Side-chain edits at the interface between an antibody Fv and a PqqD family chaperone

The starting design was an antibody Fv whose heavy chain lay against the target's helices, while its light chain covered the neighbouring strands. The target was a lasso peptide biosynthesis PqqD family chaperone from Paenibacillus, possibly a single domain of it. All structures and binding effects described here were computed predictions, not measurements.

Target sequence: MAANTAITSTDKIIQAQGGLVTDMDGEKVMMSITNGKYYSLGEVGSRIWELAASPVSMEDIVSALLQEYEVDPAACRTEVAMFLEQLRREGLIHVAPAERL

Starting design: VH: QVQLVQSGAEVKKTGSSVKVSCKASGYSLLFFAIHWVRQAPGQALEWMGHFRASSGKTKYNDKFKGRVTLTVDRSMSTAYMELSSLRSEDTAMYYCKTHALDTDYWGQGTMVTVSS VL: DIVMTQSPDSLAVSLGERATINCKSSQSLFSSKNNINGLTWYQQKPGQPPKLLIYWGSNRASGVPDRFSGSGSGTDFTLTISSLQAEDVAVYYCQNIYSSPRTFGQGTKVEIK

Here is the predicted structure of the unmutated complex.
Amino acid sequence: MAANTAITSTDKIIQAQGGLVTDMDGEKVMMSITNGKYYSLGEVGSRIWELAASPVSMEDIVSALLQEYEVDPAACRTEVAMFLEQLRREGLIHVAPAERL
Amino acid sequence: QVQLVQSGAEVKKTGSSVKVSCKASGYSLLFFAIHWVRQAPGQALEWMGHFRASSGKTKYNDKFKGRVTLTVDRSMSTAYMELSSLRSEDTAMYYCKTHALDTDYWGQGTMVTVSS
Amino acid sequence: DIVMTQSPDSLAVSLGERATINCKSSQSLFSSKNNINGLTWYQQKPGQPPKLLIYWGSNRASGVPDRFSGSGSGTDFTLTISSLQAEDVAVYYCQNIYSSPRTFGQGTKVEIK
Repeated sequence: MAANTAITSTDKIIQAQGGLVTDMDGEKVMMSITNGKYYSLGEVGSRIWELAASPVSMEDIVSALLQEYEVDPAACRTEVAMFLEQLRREGLIHVAPAERL
Repeated sequence: QVQLVQSGAEVKKTGSSVKVSCKASGYSLLFFAIHWVRQAPGQALEWMGHFRASSGKTKYNDKFKGRVTLTVDRSMSTAYMELSSLRSEDTAMYYCKTHALDTDYWGQGTMVTVSS
Repeated sequence: DIVMTQSPDSLAVSLGERATINCKSSQSLFSSKNNINGLTWYQQKPGQPPKLLIYWGSNRASGVPDRFSGSGSGTDFTLTISSLQAEDVAVYYCQNIYSSPRTFGQGTKVEIK
């Protein structure tokens, strides 16, 4: 299930921890030292992870993906939101409200 | 949460084709490759191939390469496996699956029974 | 193709005792570049799809009890159930995920003695 508070399009997302992303037979995999396990990100998920190396909004993530992949915009927004919720549940990202300034 | 829901059981004649659907929810098929695995009754699992929508690339087990076609309809969030020139030994449970983060998601399976 | 050979074909273990399943590959599954092994373990109960237990050789999947562990490297791998429970009666498969085709072992049936 999703977290108690859904991620909004303007919330800021950032990696909660660093992790080495590697490729095994076309599968992008990230090692979480904190969680002591590997996570399969896939190509699109690896790109999202890269964008979240610095604070980034979900809106900006979706915008970048729409420029880089041929995908339906509404489907992309929905799928990115679900992926980010999974990363949050695993403690792999932090989510904070957009700054007011 | 990712769910994979497959089409219903099929009874087919030898020499025909079958097309099994696998509808994804939770993640797009763009994020992770969709794999197809079959299991004949009482037998081991057998990997058939995968489709990676991010690149449009497929890989097939050479055992099936000439008879298997894997596709994805991104607008419907649905993957398809078509197996042609069916034989009785193709009678099996057919599964779609995907890897996501630290776990797998499997479809419920589609039984395909091939008879003359 | 990489051939995956499991042993034993079947195994009977008393409740609470250790069960050990071996998987041998015809080629190394170790990626020195990535420093991981391309091996996965599945559990399958009758009438159900397989359930992921261990991926990348030794990584326990989400929701899998601590009693399941994977070890080994290269060509020799082991799935260990440290204290067998009634619900662990199943067929266990190893799978090569190092390269395509992603071949499975023949399976090991685990029963209660």

Binder residues carry the prefix H: or L: for the heavy or light chain and are numbered sequentially along each; target residues have no prefix. In CDR-H1, H:Phe31 sat among Val44, Ile48, Glu79, Val80 and Phe83. In CDR-H3, H:Leu101 paired its backbone with Ser40, and light-chain side chains gathered around Met24 and Tyr38. Salt bridges joined H:Arg52 to Glu27, H:Asp102 to Lys37, and both H:Lys59 and L:Arg102 to Asp25. Each round was made from, and compared with, the best design so far, called the reference.

The first round, H:p.Leu101Val, ranked level with the reference and was not kept. Valine retained the packing on Tyr39 and Gln86 and the backbone bond to Ser40, and also touched Phe83. Nearby, H:Arg52 lost its salt bridge while other contacts formed, with no net benefit.

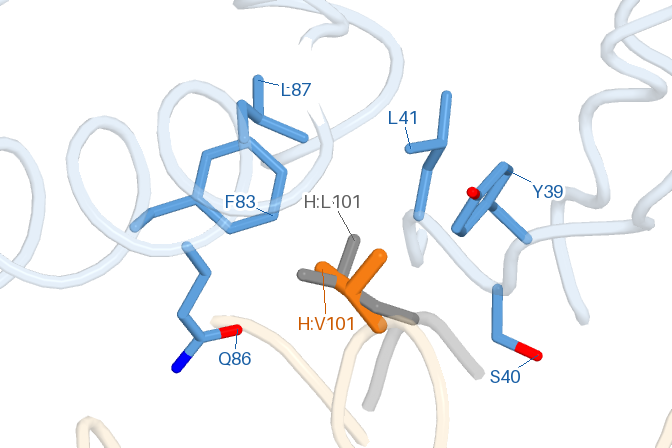
H:p.Leu101Val is shown near Tyr39, Ser40, Phe83 and Gln86, with the old side chain gray, the new one orange and target residues blue. Dashes in these pictures mark polar contacts in a single prediction; the discussion ignores those that don't recur across predictions.

With H:p.Leu101Ile, predicted affinity was again essentially unchanged, and leucine stayed. Isoleucine met the same target residues as valine. The three aliphatic side chains seemed interchangeable, perhaps because the bond to Ser40 required only the main chain.

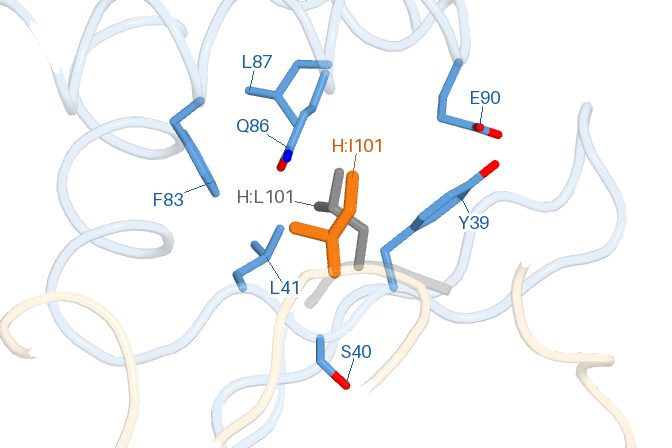
H:p.Leu101Ile is shown with Tyr39, Ser40, Phe83 and Gln86.

The edit H:p.Tyr27Lys made no appreciable difference to the score and was set aside. Tyrosine had packed on Gln86 and hydrogen-bonded to it, whereas lysine only grazed Met82 and Gln86. That contact therefore appeared dispensable in this design.

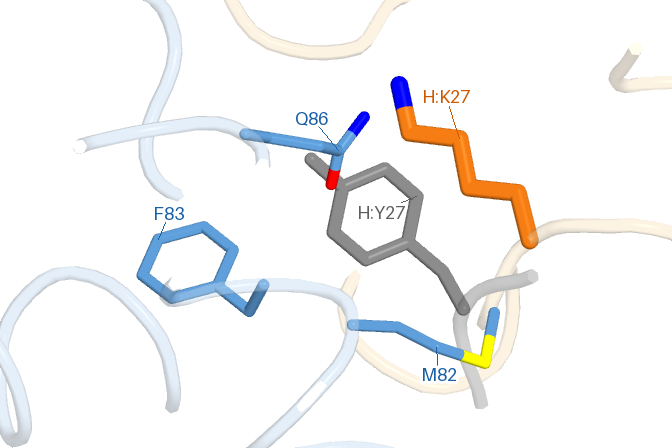
H:p.Tyr27Lys is shown with Met82, Phe83 and Gln86.

In CDR-L3, L:p.Ser99Tyr ranked alongside the reference, which was retained. Serine had scarcely reached Asp25, and the larger ring found no lasting partner. A new salt bridge from L:Arg102 to Glu27 brought no evident advantage.

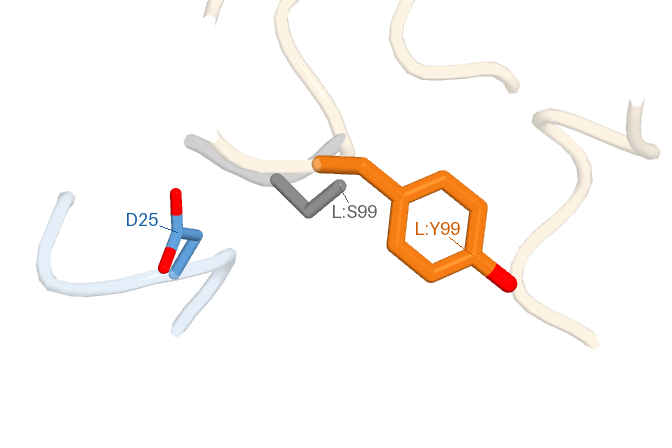
L:p.Ser99Tyr is shown beside Asp25.

H:p.Phe31Trp was predicted to strengthen binding and became the reference. Tryptophan preserved the packing of phenylalanine against Val44, Ile48, Glu79, Val80 and Phe83, and added a hydrogen bond to Glu79. An indole offers both a broad nonpolar face and an NH donor, which plausibly suited a hydrophobic pocket bordered by a carboxylate.

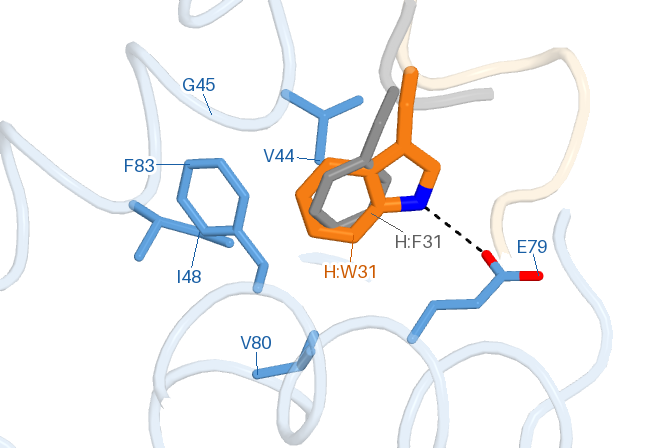
H:p.Phe31Trp is shown among Val44, Ile48, Glu79, Val80 and Phe83.

At the same position, H:p.Trp31Ile scored about as well as the new reference, without displacing it. Isoleucine reached only Val44 and Phe83, but the backbones of H:Leu29 and H:Leu30 now hydrogen-bonded to Glu79. The loop may thus have compensated for the missing indole by engaging the same acid another way.

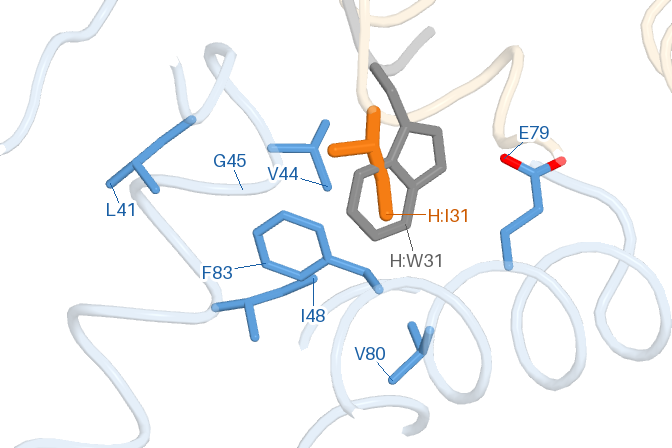
H:p.Trp31Ile is shown among Val44, Ile48, Glu79, Val80 and Phe83.

H:p.Trp31Tyr gave a poorer predicted binder, so tryptophan remained. Tyrosine packed on Val44, Ile48 and Phe83 but lost Glu79 and Val80, with no compensating backbone bonds. Across the residues tried here, hydrogen bonding from the loop to Glu79 seemed to matter more than aromaticity.

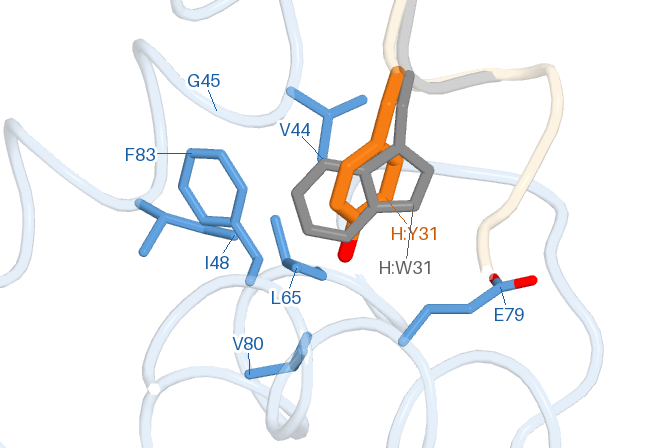
H:p.Trp31Tyr is shown among Val44, Ile48, Glu79, Val80 and Phe83.

The next round, L:p.Ser100Gly, ranked higher and was carried forward. Serine had made only marginal contact with Asp25, whereas glycine formed a backbone hydrogen bond to it. L:Arg102 also packed against Asp25, although L:Asn34 lost its bond to the Asp23 backbone. A closer fit of CDR-L3 around the aspartate was a plausible source of the gain.

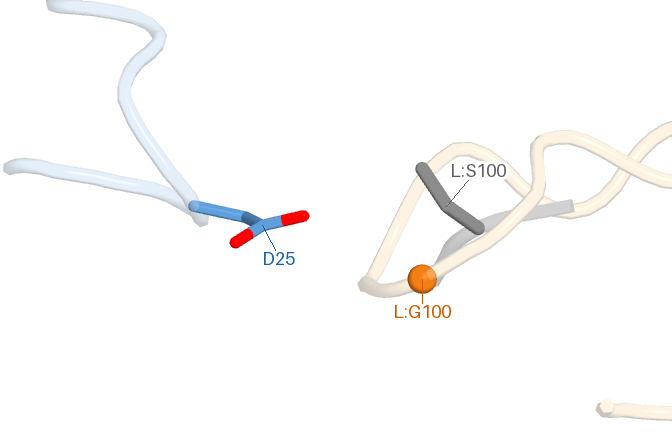
L:p.Ser100Gly is shown beside Asp25.

Predicted affinity was lower with H:p.Ser54Ala, which was discarded. In the reference this CDR-H2 serine rested on Glu43, and alanine kept that contact while adding Tyr69. However, H:Ser28 lost its backbone bond to Glu79 and H:Leu30 left Val44, suggesting that the cost arose in the adjacent CDR-H1.

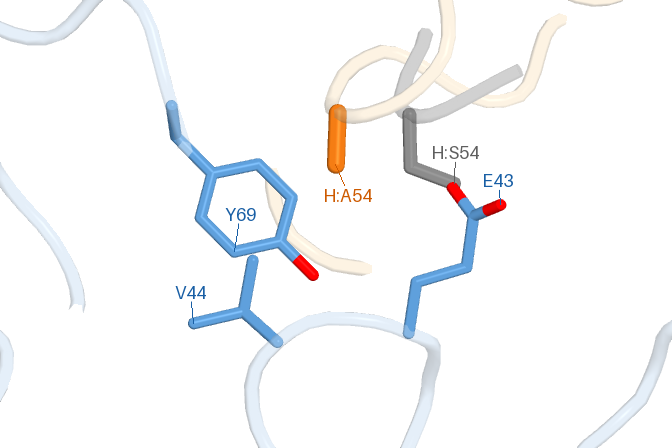
H:p.Ser54Ala is shown with Glu43, Val44 and Tyr69.

The pair H:p.Ser54Gly/L:p.Asn59Ser was neither superior nor inferior by the score and was not adopted. Glycine and its neighbour H:Ser55 formed backbone hydrogen bonds to Glu43. On the light chain, the shorter serine largely withdrew from Lys37 and Tyr38, where asparagine had packed. Gains and losses may have cancelled, but the separate effects could not be resolved.

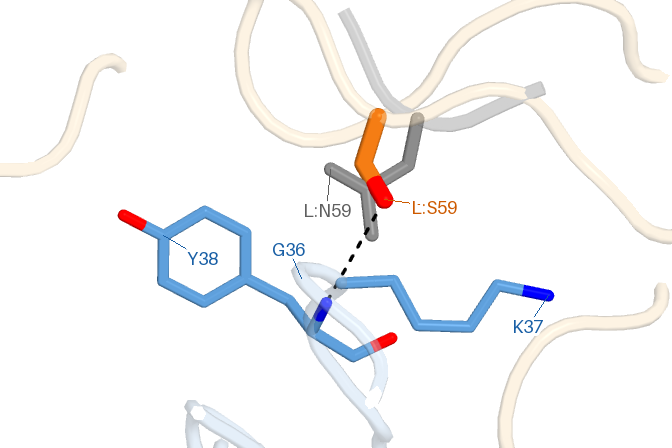
L:p.Asn59Ser, one edit of the pair, is shown with Gly36, Lys37 and Tyr38.

H:p.Tyr105Gly/L:p.Trp56Phe was predicted to weaken binding, and the reference stood. H:Tyr105 had only brushed Gln86, and glycine made no persistent contact. Phenylalanine kept the tryptophan's contacts with Met24, Val29 and Tyr38 but not Glu27, while L:Ser31, L:Asn34 and L:Tyr98 all came away from Met24. Looser packing around the methionine could explain the result, though neither edit could be blamed individually.

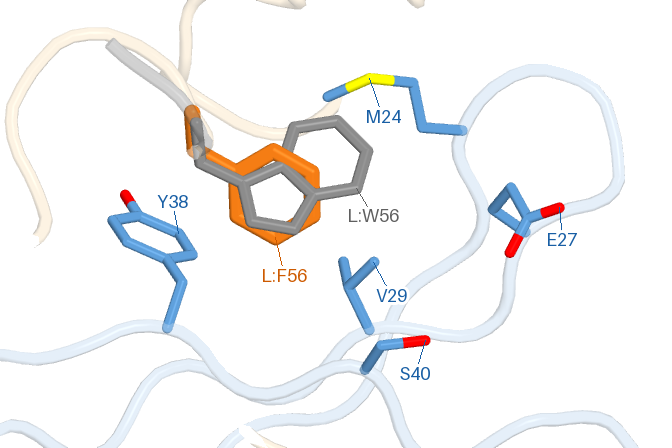
L:p.Trp56Phe, one edit of the pair, is shown with Met24, Glu27, Val29 and Tyr38.

L:p.Ser99Ala ranked lower and was dropped. In the reference containing L:Gly100, this serine packed on Asp25, which alanine hardly touched. The contact may have become useful only once the loop had settled there, since the earlier, neutral tyrosine edit had replaced a serine that was barely engaged.

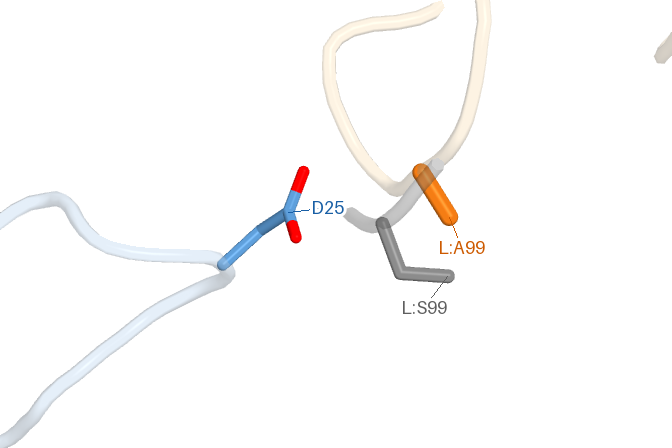
L:p.Ser99Ala is shown beside Asp25.

The variant H:p.Phe32Tyr was inferior by the score, leaving phenylalanine in place. The ring still lay on Leu41 and Gly42 and gained a hydrogen bond to the Ser40 backbone. Meanwhile, the bonds from H:Tyr27 to Gln86 and from H:Ser28 to Glu79 disappeared, as did the packing of H:Leu101 on Phe83. Accommodating the hydroxyl may have cost more than its bond returned.

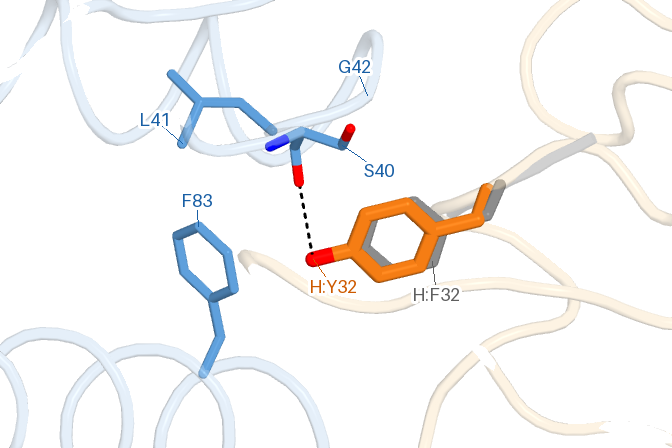
H:p.Phe32Tyr is shown with Ser40, Leu41, Gly42 and Phe83.

The framework edit L:p.Tyr55Phe left predicted affinity about the same and was not retained. Phenylalanine still packed on Tyr38 but could not hydrogen-bond to its backbone. L:Asn59 took up a bond to that backbone, which may have made the hydroxyl expendable.

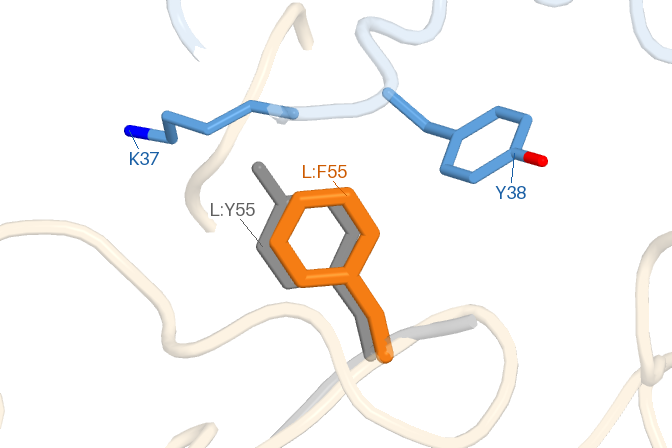
L:p.Tyr55Phe is shown with Lys37 and Tyr38.

H:p.Leu30Ile/H:p.Ala100Leu produced a better predicted binder and became the reference. Isoleucine covered Val44, Tyr69 and Val71, as leucine had. In CDR-H3, alanine had lightly touched Ser40, whereas the longer leucine packed on Phe83. H:Tyr27 and L:Asn59 gained bonds to the backbones of Phe83 and Tyr38, respectively, while contacts with Val80 and Leu41 were lost. Fuller burial of Phe83 was a reasonable explanation, but neither edit was tested alone.

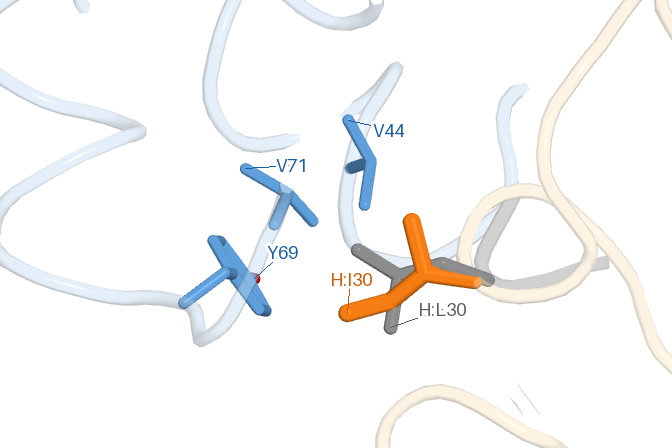
H:p.Leu30Ile, one edit of the pair, is shown with Val44, Tyr69 and Val71.

The reversion L:p.Gly100Ser ranked about equally with the reference, so glycine was kept. This time serine preserved the backbone bond to Asp25 and added a side-chain bond, while L:Ser99 lost its packing there. The earlier gain therefore probably reflected engagement of Asp25 more than a need for glycine itself.

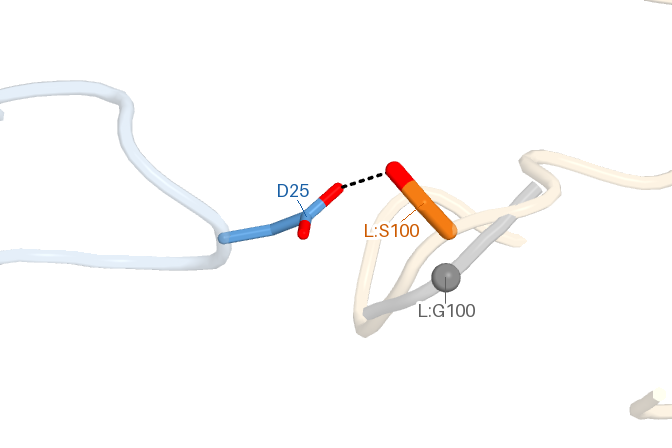
L:p.Gly100Ser is shown beside Asp25.

The best design overall combined H:p.Leu30Ile/H:p.Phe31Trp/H:p.Ala100Leu/L:p.Ser100Gly. It ranked far higher than the starting design, and its interface was predicted with confidence.

Final design: VH: QVQLVQSGAEVKKTGSSVKVSCKASGYSLIWFAIHWVRQAPGQALEWMGHFRASSGKTKYNDKFKGRVTLTVDRSMSTAYMELSSLRSEDTAMYYCKTHLLDTDYWGQGTMVTVSS VL: DIVMTQSPDSLAVSLGERATINCKSSQSLFSSKNNINGLTWYQQKPGQPPKLLIYWGSNRASGVPDRFSGSGSGTDFTLTISSLQAEDVAVYYCQNIYSGPRTFGQGTKVEIK

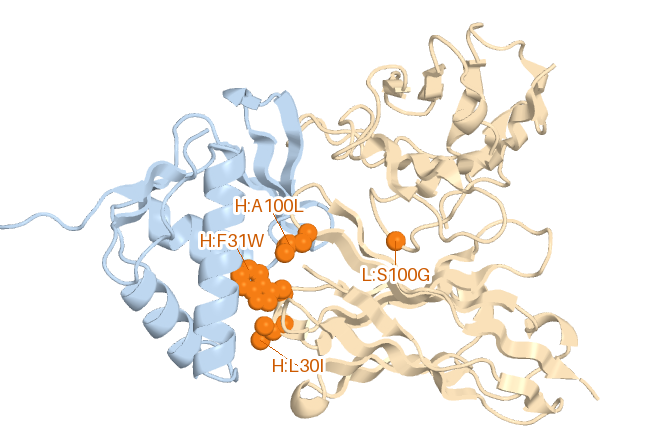
The whole final complex is shown with the target pale blue, the binder pale orange and the side chains that differ from the start as orange spheres.

On the target's helices, the predictions favored hydrophobic packing around Val44, Ile48 and Phe83, combined with hydrogen bonds to Glu79. H:Trp31 supplied both, although isoleucine did comparably well when the loop backbone engaged the acid. Aliphatic residues suited H:30 and H:100, with isoleucine and leucine favored as a pair. H:101 accepted leucine, valine or isoleucine while its backbone paired with Ser40, and H:27 tolerated the loss of its ring.

On the strands and their connecting loop, the favored models enclosed Met24 and Tyr38 with nonpolar and aromatic side chains, including L:Ile36 and L:Trp56. They met Asp25 with serine at L:99, glycine or serine at L:100, and the positive charges of H:Lys59 and L:Arg102. The salt bridges to Glu27 and Lys37 also persisted, though the charged binder residues were never edited. The predictions argued against tyrosine at H:31 or H:32, alanine at H:54 or L:99, and the combination of H:Gly105 with L:Phe56. More generally, they disfavored edits that loosened the hold on Glu79, Met24 or Asp25 without compensation, even when a new contact appeared nearby.